# Editing a nanobody against a SPOR domain

The starting design was a 121-residue nanobody (VHH), modelled against a SPOR domain-containing protein from Candidatus Schekmanbacteria, possibly just one domain of it.

Target: MKNSYYTVKVAIFTISKFADSQYESLKKKGYDVYIETVGGFGRKKSYTVGVGEFKSKVEAEKIAETIRTMERLKAEVIDIRF

Starting nanobody: QVQLQESGGGLVQPGGSLRLSCAASGRTFSYRAMSWFRQAPGKEREFVATAGALGTVAFYADSVQGRFTVSRDNAKNTVYLQMNSLKPEDTAVYYCAIRESLESPSEYAYWGQGTQVTVSS

Backbone model:
């Protein structure tokens, strides 16, 4: 059984300060932005900046295109399994 | 590392309600989807519900759709499972869980210890 929703991945950083900066910029502009921290526990950490949660891939792609054009950032719709 | 603690279980009559909580602690709560599972004696652990990382999407197993509501309060690092119209078949230990990362393909990395829900006359 595959259960998933969608989000828009904007960037991955290895330095928390850079992820925080991008988070604050996008949040100030009204995006539903978040940071996922991956790693630690003896492994290197990375910080993924993402935007939104969507049940529909079409909705996620619409937001990704807005980010690409209005913010001039890379944006990739990814499938989040649960 | 994230540590998860469920609470709010108990004994309730059929048709009753309970609200479960799953509090995340330890390291940063990382904005991950949080899932509820349950396991009745002698049965396989089964999926119940998931709240998305931002709390703006929710998903439910067919057996609980319309009776259970998942929500979250990210300021408190807590996810809730509101369980209404409870039936004896909802009797189980309820667990919350999260995956290693958003893109992890299959395994839940962190589990709570569980809270018992018993629905009986």
């Amino acid at each position: 059984m595959k259960n998933s929703y969608y989000t828009v991945k904007v960037a991955i950083f290895t330095i928390s300060k850079f992820a925080d900066s991008q988070y604050e910029s996008l949040k100030k502009k009204g995006y539903d932005v978040y940071i996922e921290t991956v790693g630690g526990f003896g492994r290197k950490k990375s910080y993924t900046v993402g935007v939104g949660e969507f049940k529909s891939k079409v909705e996620a792609e619409k937001i990704a295109e807005t980010i690409r054009t209005m913010e001039r950032l890379k944006a990739e719709v990814i499938d989040i399994r649960f | 590392q994230v540590q998860l603690q469920e609470s709010g279980g108990g004994l309730v009559q059929p048709g009753g309600s309970l609200r479960l909580s799953c509090a995340a602690s330890g390291r940063t709560f990382s904005y991950r989807a949080m899932s509820w599972f349950r396991q009745a004696p002698g049965k396989e652990r089964e999926f119940v519900a998931t709240a998305g990382a931002l709390g703006t999407v929710a998903f439910y197993a067919d057996s609980v759709q319309g009776r259970f509501t998942v929500s979250r309060d990210n300021a408190k690092n807590t996810v809730y499972l509101q369980m209404n119209s409870l039936k004896p078949e909802d009797t189980a230990v309820y667990y919350c869980a999260i995956r290693e990362s958003l893109e992890s393909p299959s395994e839940y990395a962190y589990w709570g210890q569980g809270t018992q829900v018993t629905v009986s006359s």

The nanobody sat mainly on the target's strands and neighbouring loops. CDR2 hydrogen-bonded to target E53 and K55, CDR3 reached target Y34, E36 and the C-terminal strand, and CDR1 touched target Y5, Y34 and E36.

All structures and binding effects here are computed rather than measured, and may be mistaken. Numbering is sequential along each chain, with no antibody scheme. Edits are always to the binder, and "the template" means the best design so far, initially the starting one.

## 1. R27K/L54Y/F59Y

Binder R27 in CDR1 lay near the like-charged target K45. In CDR2, L54 packed against target D32, Y34, G52 and E53, and F59 against target Y5, K55 and F82.

This design was predicted to underperform the template badly. It gave no reliable pose, so contacts cannot explain the result. Either new hydroxyl might have been hard to accommodate at a packed site.

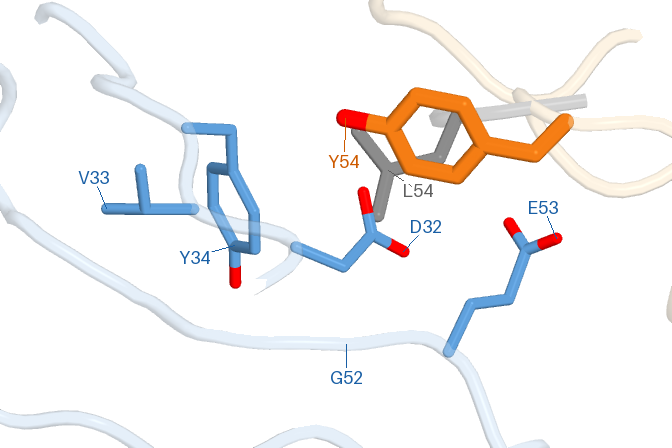
L54Y beside target D32, V33, Y34, G52 and E53, with the old side chain gray, the new one orange and target residues blue. Dashes in these pictures mark polar contacts in a single prediction; the text follows the consensus of the predictions, so the two can differ.

## 2. A53V/E103T

Binder A53 in CDR2 hydrogen-bonded through its backbone to target E53. E103 in CDR3 formed a salt bridge with target K9 and rested on target I78.

Predicted affinity fell relative to the template. V53 added packing on target Y34 and E53, but T103 only grazed target I78 and I80, and the backbone bond from binder A58 to target K55 disappeared. Losing the K9 salt bridge may have outweighed the new packing.

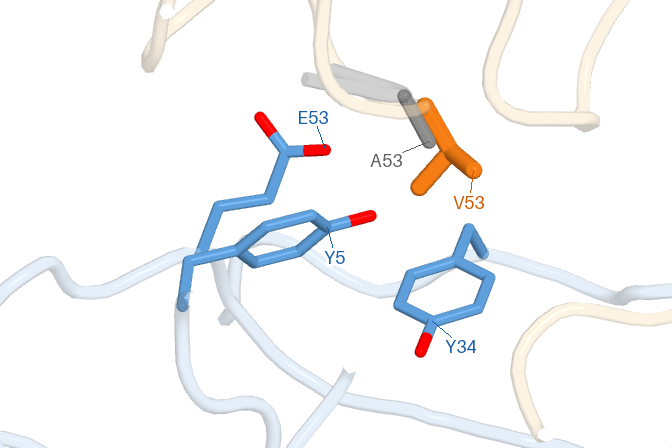
A53V with target Y5, Y34 and E53.

## 3. S35R/E100D

Binder S35 in CDR1 just brushed target F82, while E100 in CDR3 had no lasting target contact.

The computed effect on binding was strongly unfavorable, and no dependable pose emerged. Position 35 usually has little room in this fold, so arginine may not have fitted, though a change in CDR3 shape was also possible.

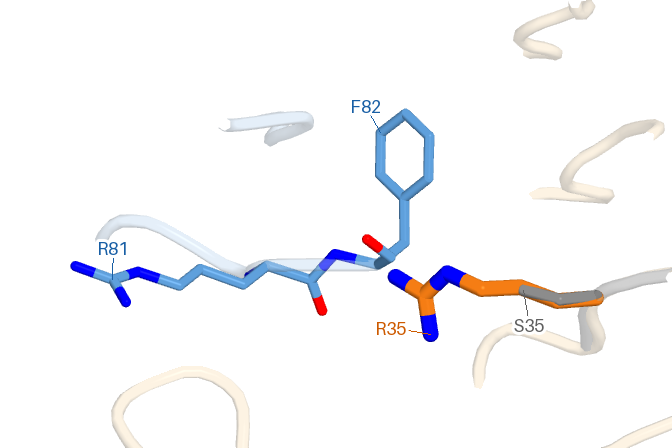
S35R laid onto the earlier design's pose, with target R81 and F82.

## 4. S101Y/P105N

Both edits were in CDR3, where S101 packed against target V38 and P105 made no consistent contact.

The design performed much like the template in the prediction and was not kept. Y101 still lay on target V38, and N105 barely reached target R81. The larger ring apparently found little extra surface to cover.

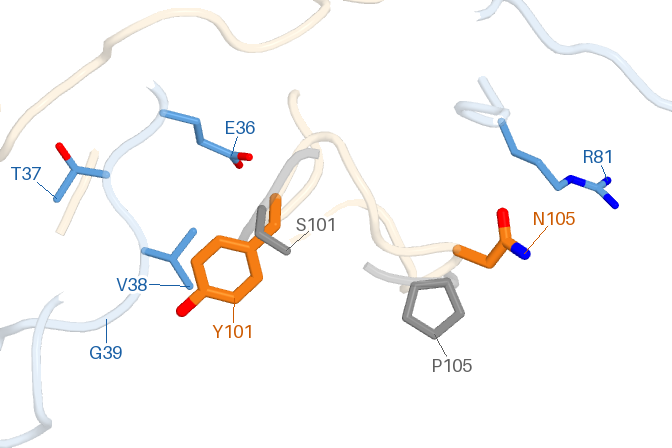
S101Y/P105N with target E36, T37, V38, G39 and R81.

## 5. R27Q/R32Q/T56R

In CDR1, R27 sat near target K45, and R32 made a salt bridge with target E36 and a hydrogen bond to the target T37 backbone. T56 in CDR2 hydrogen-bonded to target E53.

Predicted affinity held roughly steady, and the template stayed. Q32 lost its hold on the target, while Q27 packed on target F41 and R56 formed a salt bridge with target D32. The changes may have cancelled, or these charge pairs may have counted for little.

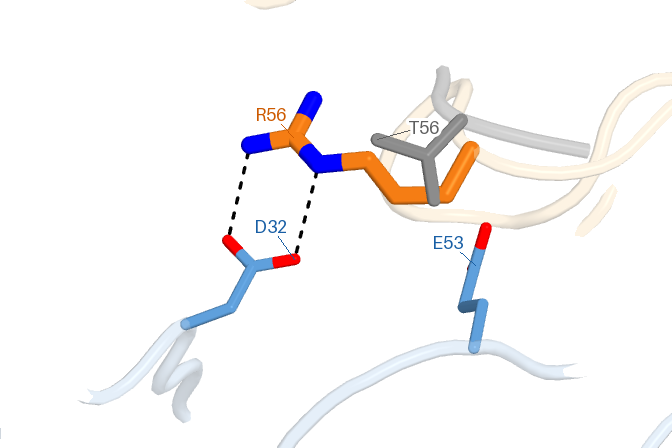
T56R with target D32 and E53.

## 6. A33I/A53V

Binder A33 in CDR1 rested on target Y5, and A53 in CDR2 made its backbone bond to target E53.

The modelled effect on binding was favorable, and this became the template. I33 reached target I80 as well as Y5. V53 packed on target Y34 and made backbone hydrogen bonds to target Y5 and E53. Branched hydrophobic side chains probably filled space that alanine left open. A53V also appeared in design 2, so its companion edit evidently mattered.

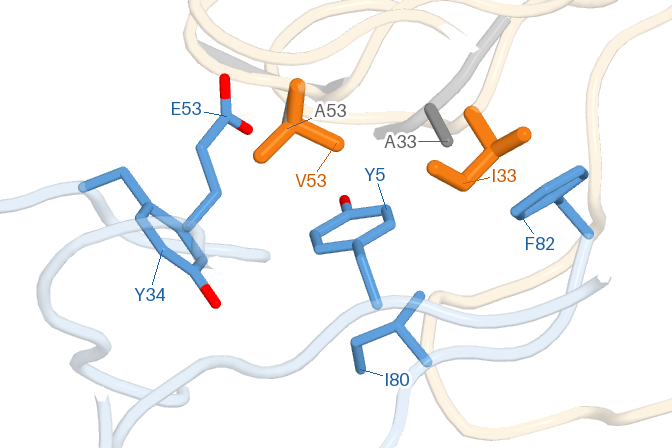
A33I/A53V with target Y5, Y34, E53, I80 and F82.

## 7. L54F/S101I/L102F

Binder L54 in CDR2 lay against target D32, Y34, G52 and E53. In CDR3, S101 touched target V38, while L102 packed on target Y34, E36 and I80, with a backbone bond to E36.

This design was predicted to outperform the template and replaced it. Binder F54 kept the leucine's partners. I101 took over the former contacts of L102, and F102 spread across target T7, K9, Y34, E36, T48 and I78, with both backbones bonding to E36. Broader nonpolar coverage of the strands was a likely benefit, though no edit was isolated.

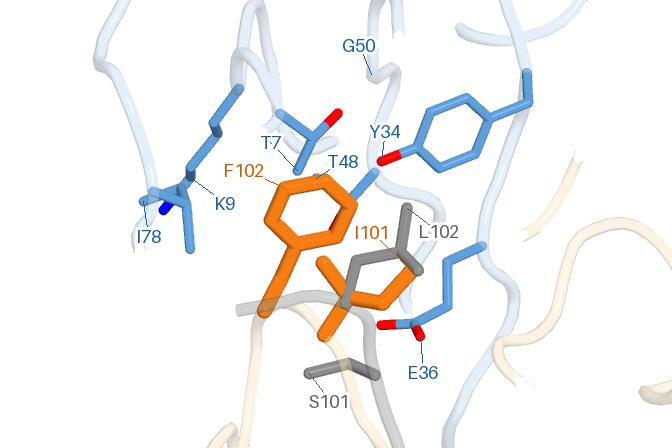
S101I/L102F, the old binder laid onto the new pose, with target T7, K9, Y34, E36, T48 and I78.

## 8. F29S/A58T

Binder F29 in CDR1 had no persistent target contact, and A58 in CDR2 bonded through its backbone to target K55.

Predicted affinity rose, making this the new template. S29 still stayed off the target and T58 kept the same backbone bond, so the contacts did not explain the gain.

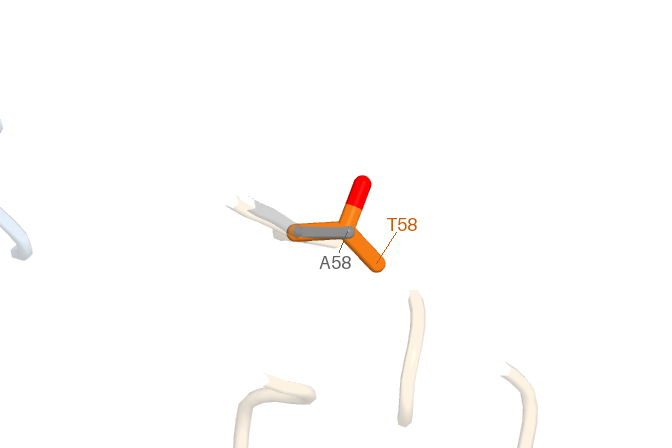
A58T, with no target residue close enough to be drawn.

## 9. Y31M/T50K

Binder Y31 in CDR1 hydrogen-bonded to target Y23 and packed on target Y34. T50 in CDR2 rested against target F82.

The predicted effect on binding was heavily unfavorable. M31 kept Y34 and swapped the Y23 bond for a backbone bond to target I35. K50 stayed on target F82 and bonded to its backbone. The contacts gave no clear reason, but confining a lysine's charge beside that ring could have been costly.

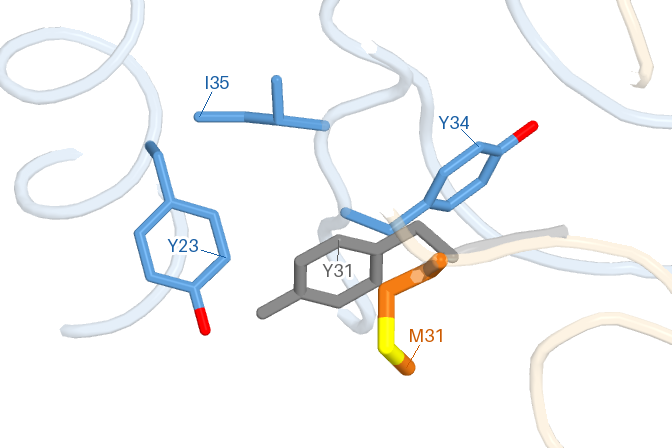
Y31M with target Y23, Y34 and I35.

## 10. Y31D/F54P/F102H

Binder Y31, F54 and F102, one in each CDR, all packed on target Y34. Binder F54 also made a backbone bond to target E53, and F102 covered the strands around target T7 and I78.

The design fell far short of the template in predicted binding, with no trustworthy pose. Making two of these positions more polar probably weakened the packing around Y34, and proline, which lacks a backbone NH, may have disturbed CDR2.

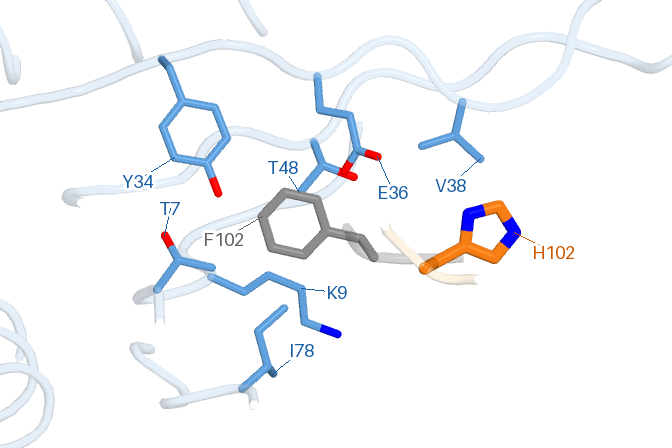
F102H with target T7, K9, Y34, E36, V38, T48 and I78.

## 11. I101S/F102L

These edits restored the original CDR3. I101 had packed on target Y34, E36 and I80, and F102 had extended to target T7, K9, T48 and I78.

Computed affinity dropped relative to the template. The pose shifted, S101 scarcely touched target E36, and L102 returned to target Y34, E36 and I80. Binder T58 also lost its bond to target K55. This supported the value of the larger CDR3 pair without separating its members.

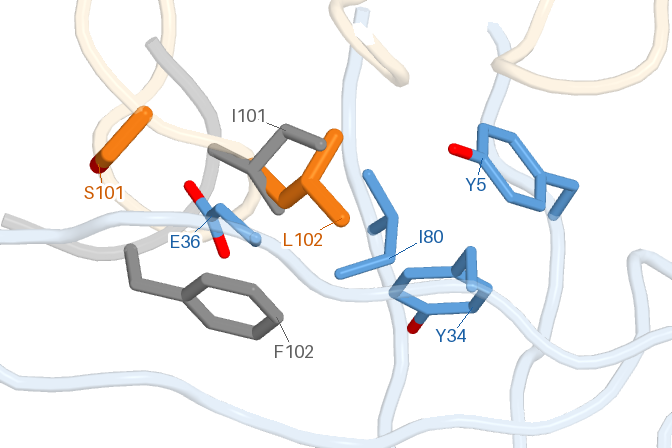
I101S/F102L, the old binder laid onto the new pose, with target Y5, Y34, E36 and I80.

## 12. F54I/I101K

Binder F54 in CDR2 covered target D32, Y34, G52 and E53, while I101 in CDR3 lay on target Y34, E36 and I80.

The modelled effect on binding was sharply unfavorable. I54 retained the same partners, but the pose moved, and K101 left the isoleucine's site to end up near the like-charged target R43. Lost hydrophobic packing and repulsion were plausible causes, although the missing ring at 54 may have contributed.

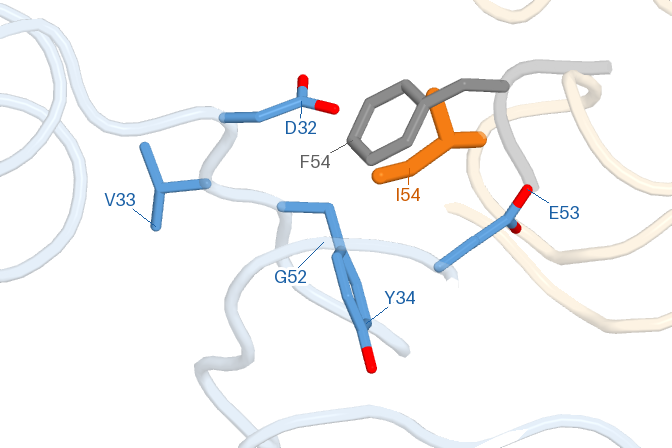
F54I with target D32, V33, Y34, G52 and E53.

## 13. R27K/Y31Q

In CDR1, R27 was still close to target K45, and Y31 contacted target Y23 and Y34.

The design was predicted to match the template, more or less, and was not adopted. K27 made no stable contact, and Q31 kept Y34 without bonding to Y23. That bond therefore seemed dispensable, which shifted suspicion in design 9 toward T50K.

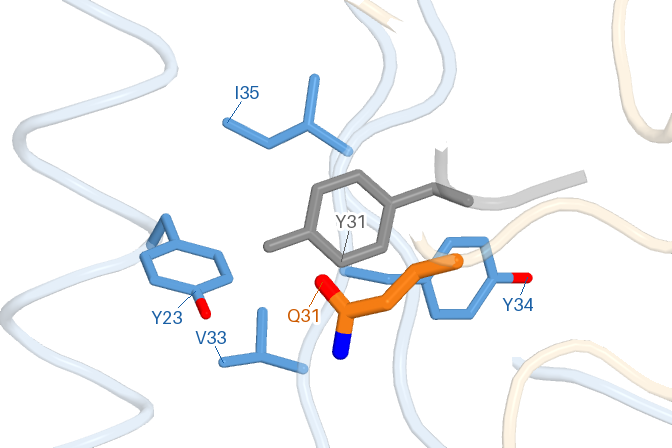
Y31Q with target Y23, V33, Y34 and I35.

## 14. F54L/F102L

Binder F54 in CDR2 and F102 in CDR3 shared target Y34, with F102 also reaching target T7 and K9.

Predicted affinity decreased steeply. L54 kept the same partners, while L102 held target Y34, E36, T48 and I78 but lost T7 and K9. Binder F59 also came off target N3 and S4. With I101 still present, this suggested that at least one of the two rings supplied coverage that leucine could not.

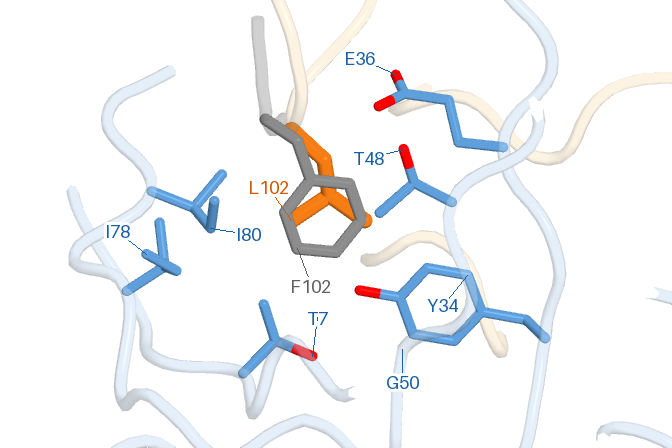
F102L with target T7, Y34, E36, T48, G50, I78 and I80.

## 15. V53F/T56N

In CDR2, V53 packed on target Y34 and made backbone bonds to target Y5 and E53. T56 hydrogen-bonded to target E53.

The computed effect on binding was very unfavorable. F53 kept only the E53 bond, N56 gained a hydrogen bond to target D32, and binder V57 lost its backbone bond to target E53. Phenylalanine was probably too bulky for a site that had accepted alanine and valine.

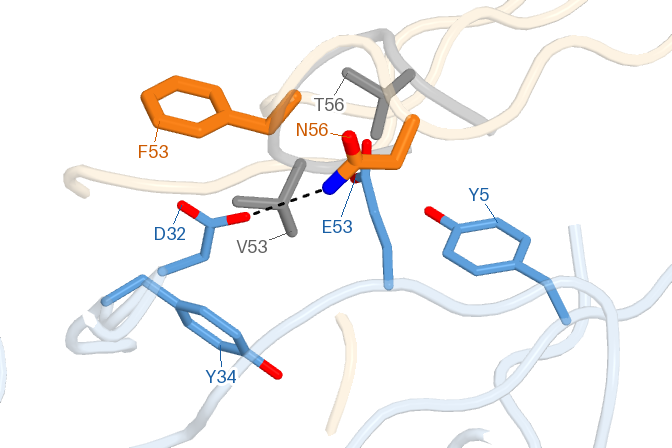
V53F/T56N with target Y5, D32, Y34 and E53.

## 16. T56Y/V57N

Binder T56 bonded to target E53, and its CDR2 neighbour V57 packed on target Y5, E53, F54 and K55.

This design underperformed the template in the prediction. Y56 packed on target D32 and E53 and hydrogen-bonded to D32. N57 added a bond to target E53 but lost target F54 and K55, and binder T58 and F59 also let go of K55. The new polar contacts apparently did not make up for that looser end of CDR2.

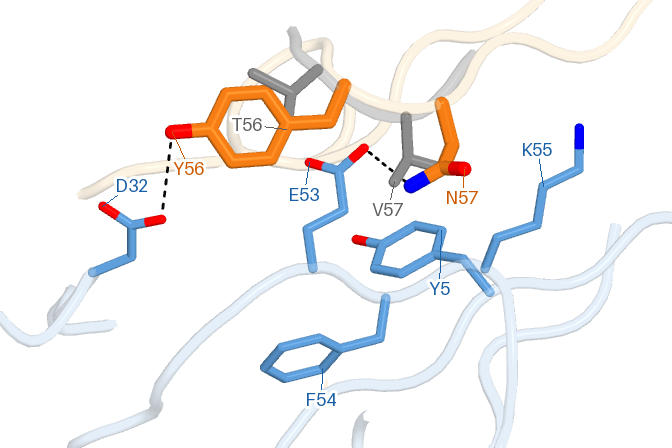
T56Y/V57N with target Y5, D32, E53, F54 and K55.

## What this target wants

Design 8 was the best overall, carrying F29S/A33I/A53V/L54F/A58T/S101I/L102F. It was predicted to bind far better than the starting design, with a confidently modelled interface.

Final nanobody: QVQLQESGGGLVQPGGSLRLSCAASGRTSSYRIMSWFRQAPGKEREFVATAGVFGTVTFYADSVQGRFTVSRDNAKNTVYLQMNSLKPEDTAVYYCAIREIFESPSEYAYWGQGTQVTVSS

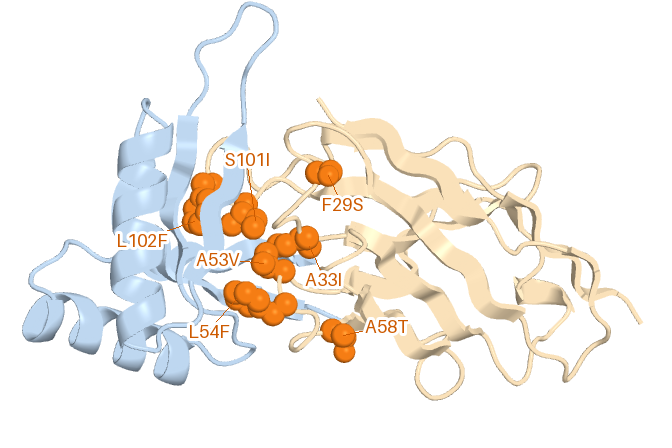
The final complex, with the target pale blue, the binder pale orange and the side chains that differ from the start as orange spheres.

The predictions favored hydrophobic coverage around target Y34 and the adjoining strands, with phenylalanine at binder 54 and 102, isoleucine at 101 and a compact valine at 53. Binder I33 and F59 covered target Y5 and F82, with V57 also on Y5. Backbone hydrogen bonds ran from CDR2 to target E53 and K55, and from CDR3 to target E36. Binder 27 and 31 seemed more tolerant of change.

The predictions went against designs with lysine at binder 50 or 101, arginine at 35, a ring at 53, asparagine at 57, or the loss of phenylalanine at 54 or 102. Since edits always came in groups, each preference remains an inference. Overall, the predictions favored well-fitted nonpolar side chains and intact backbone bonds over extra side-chain hydrogen bonds.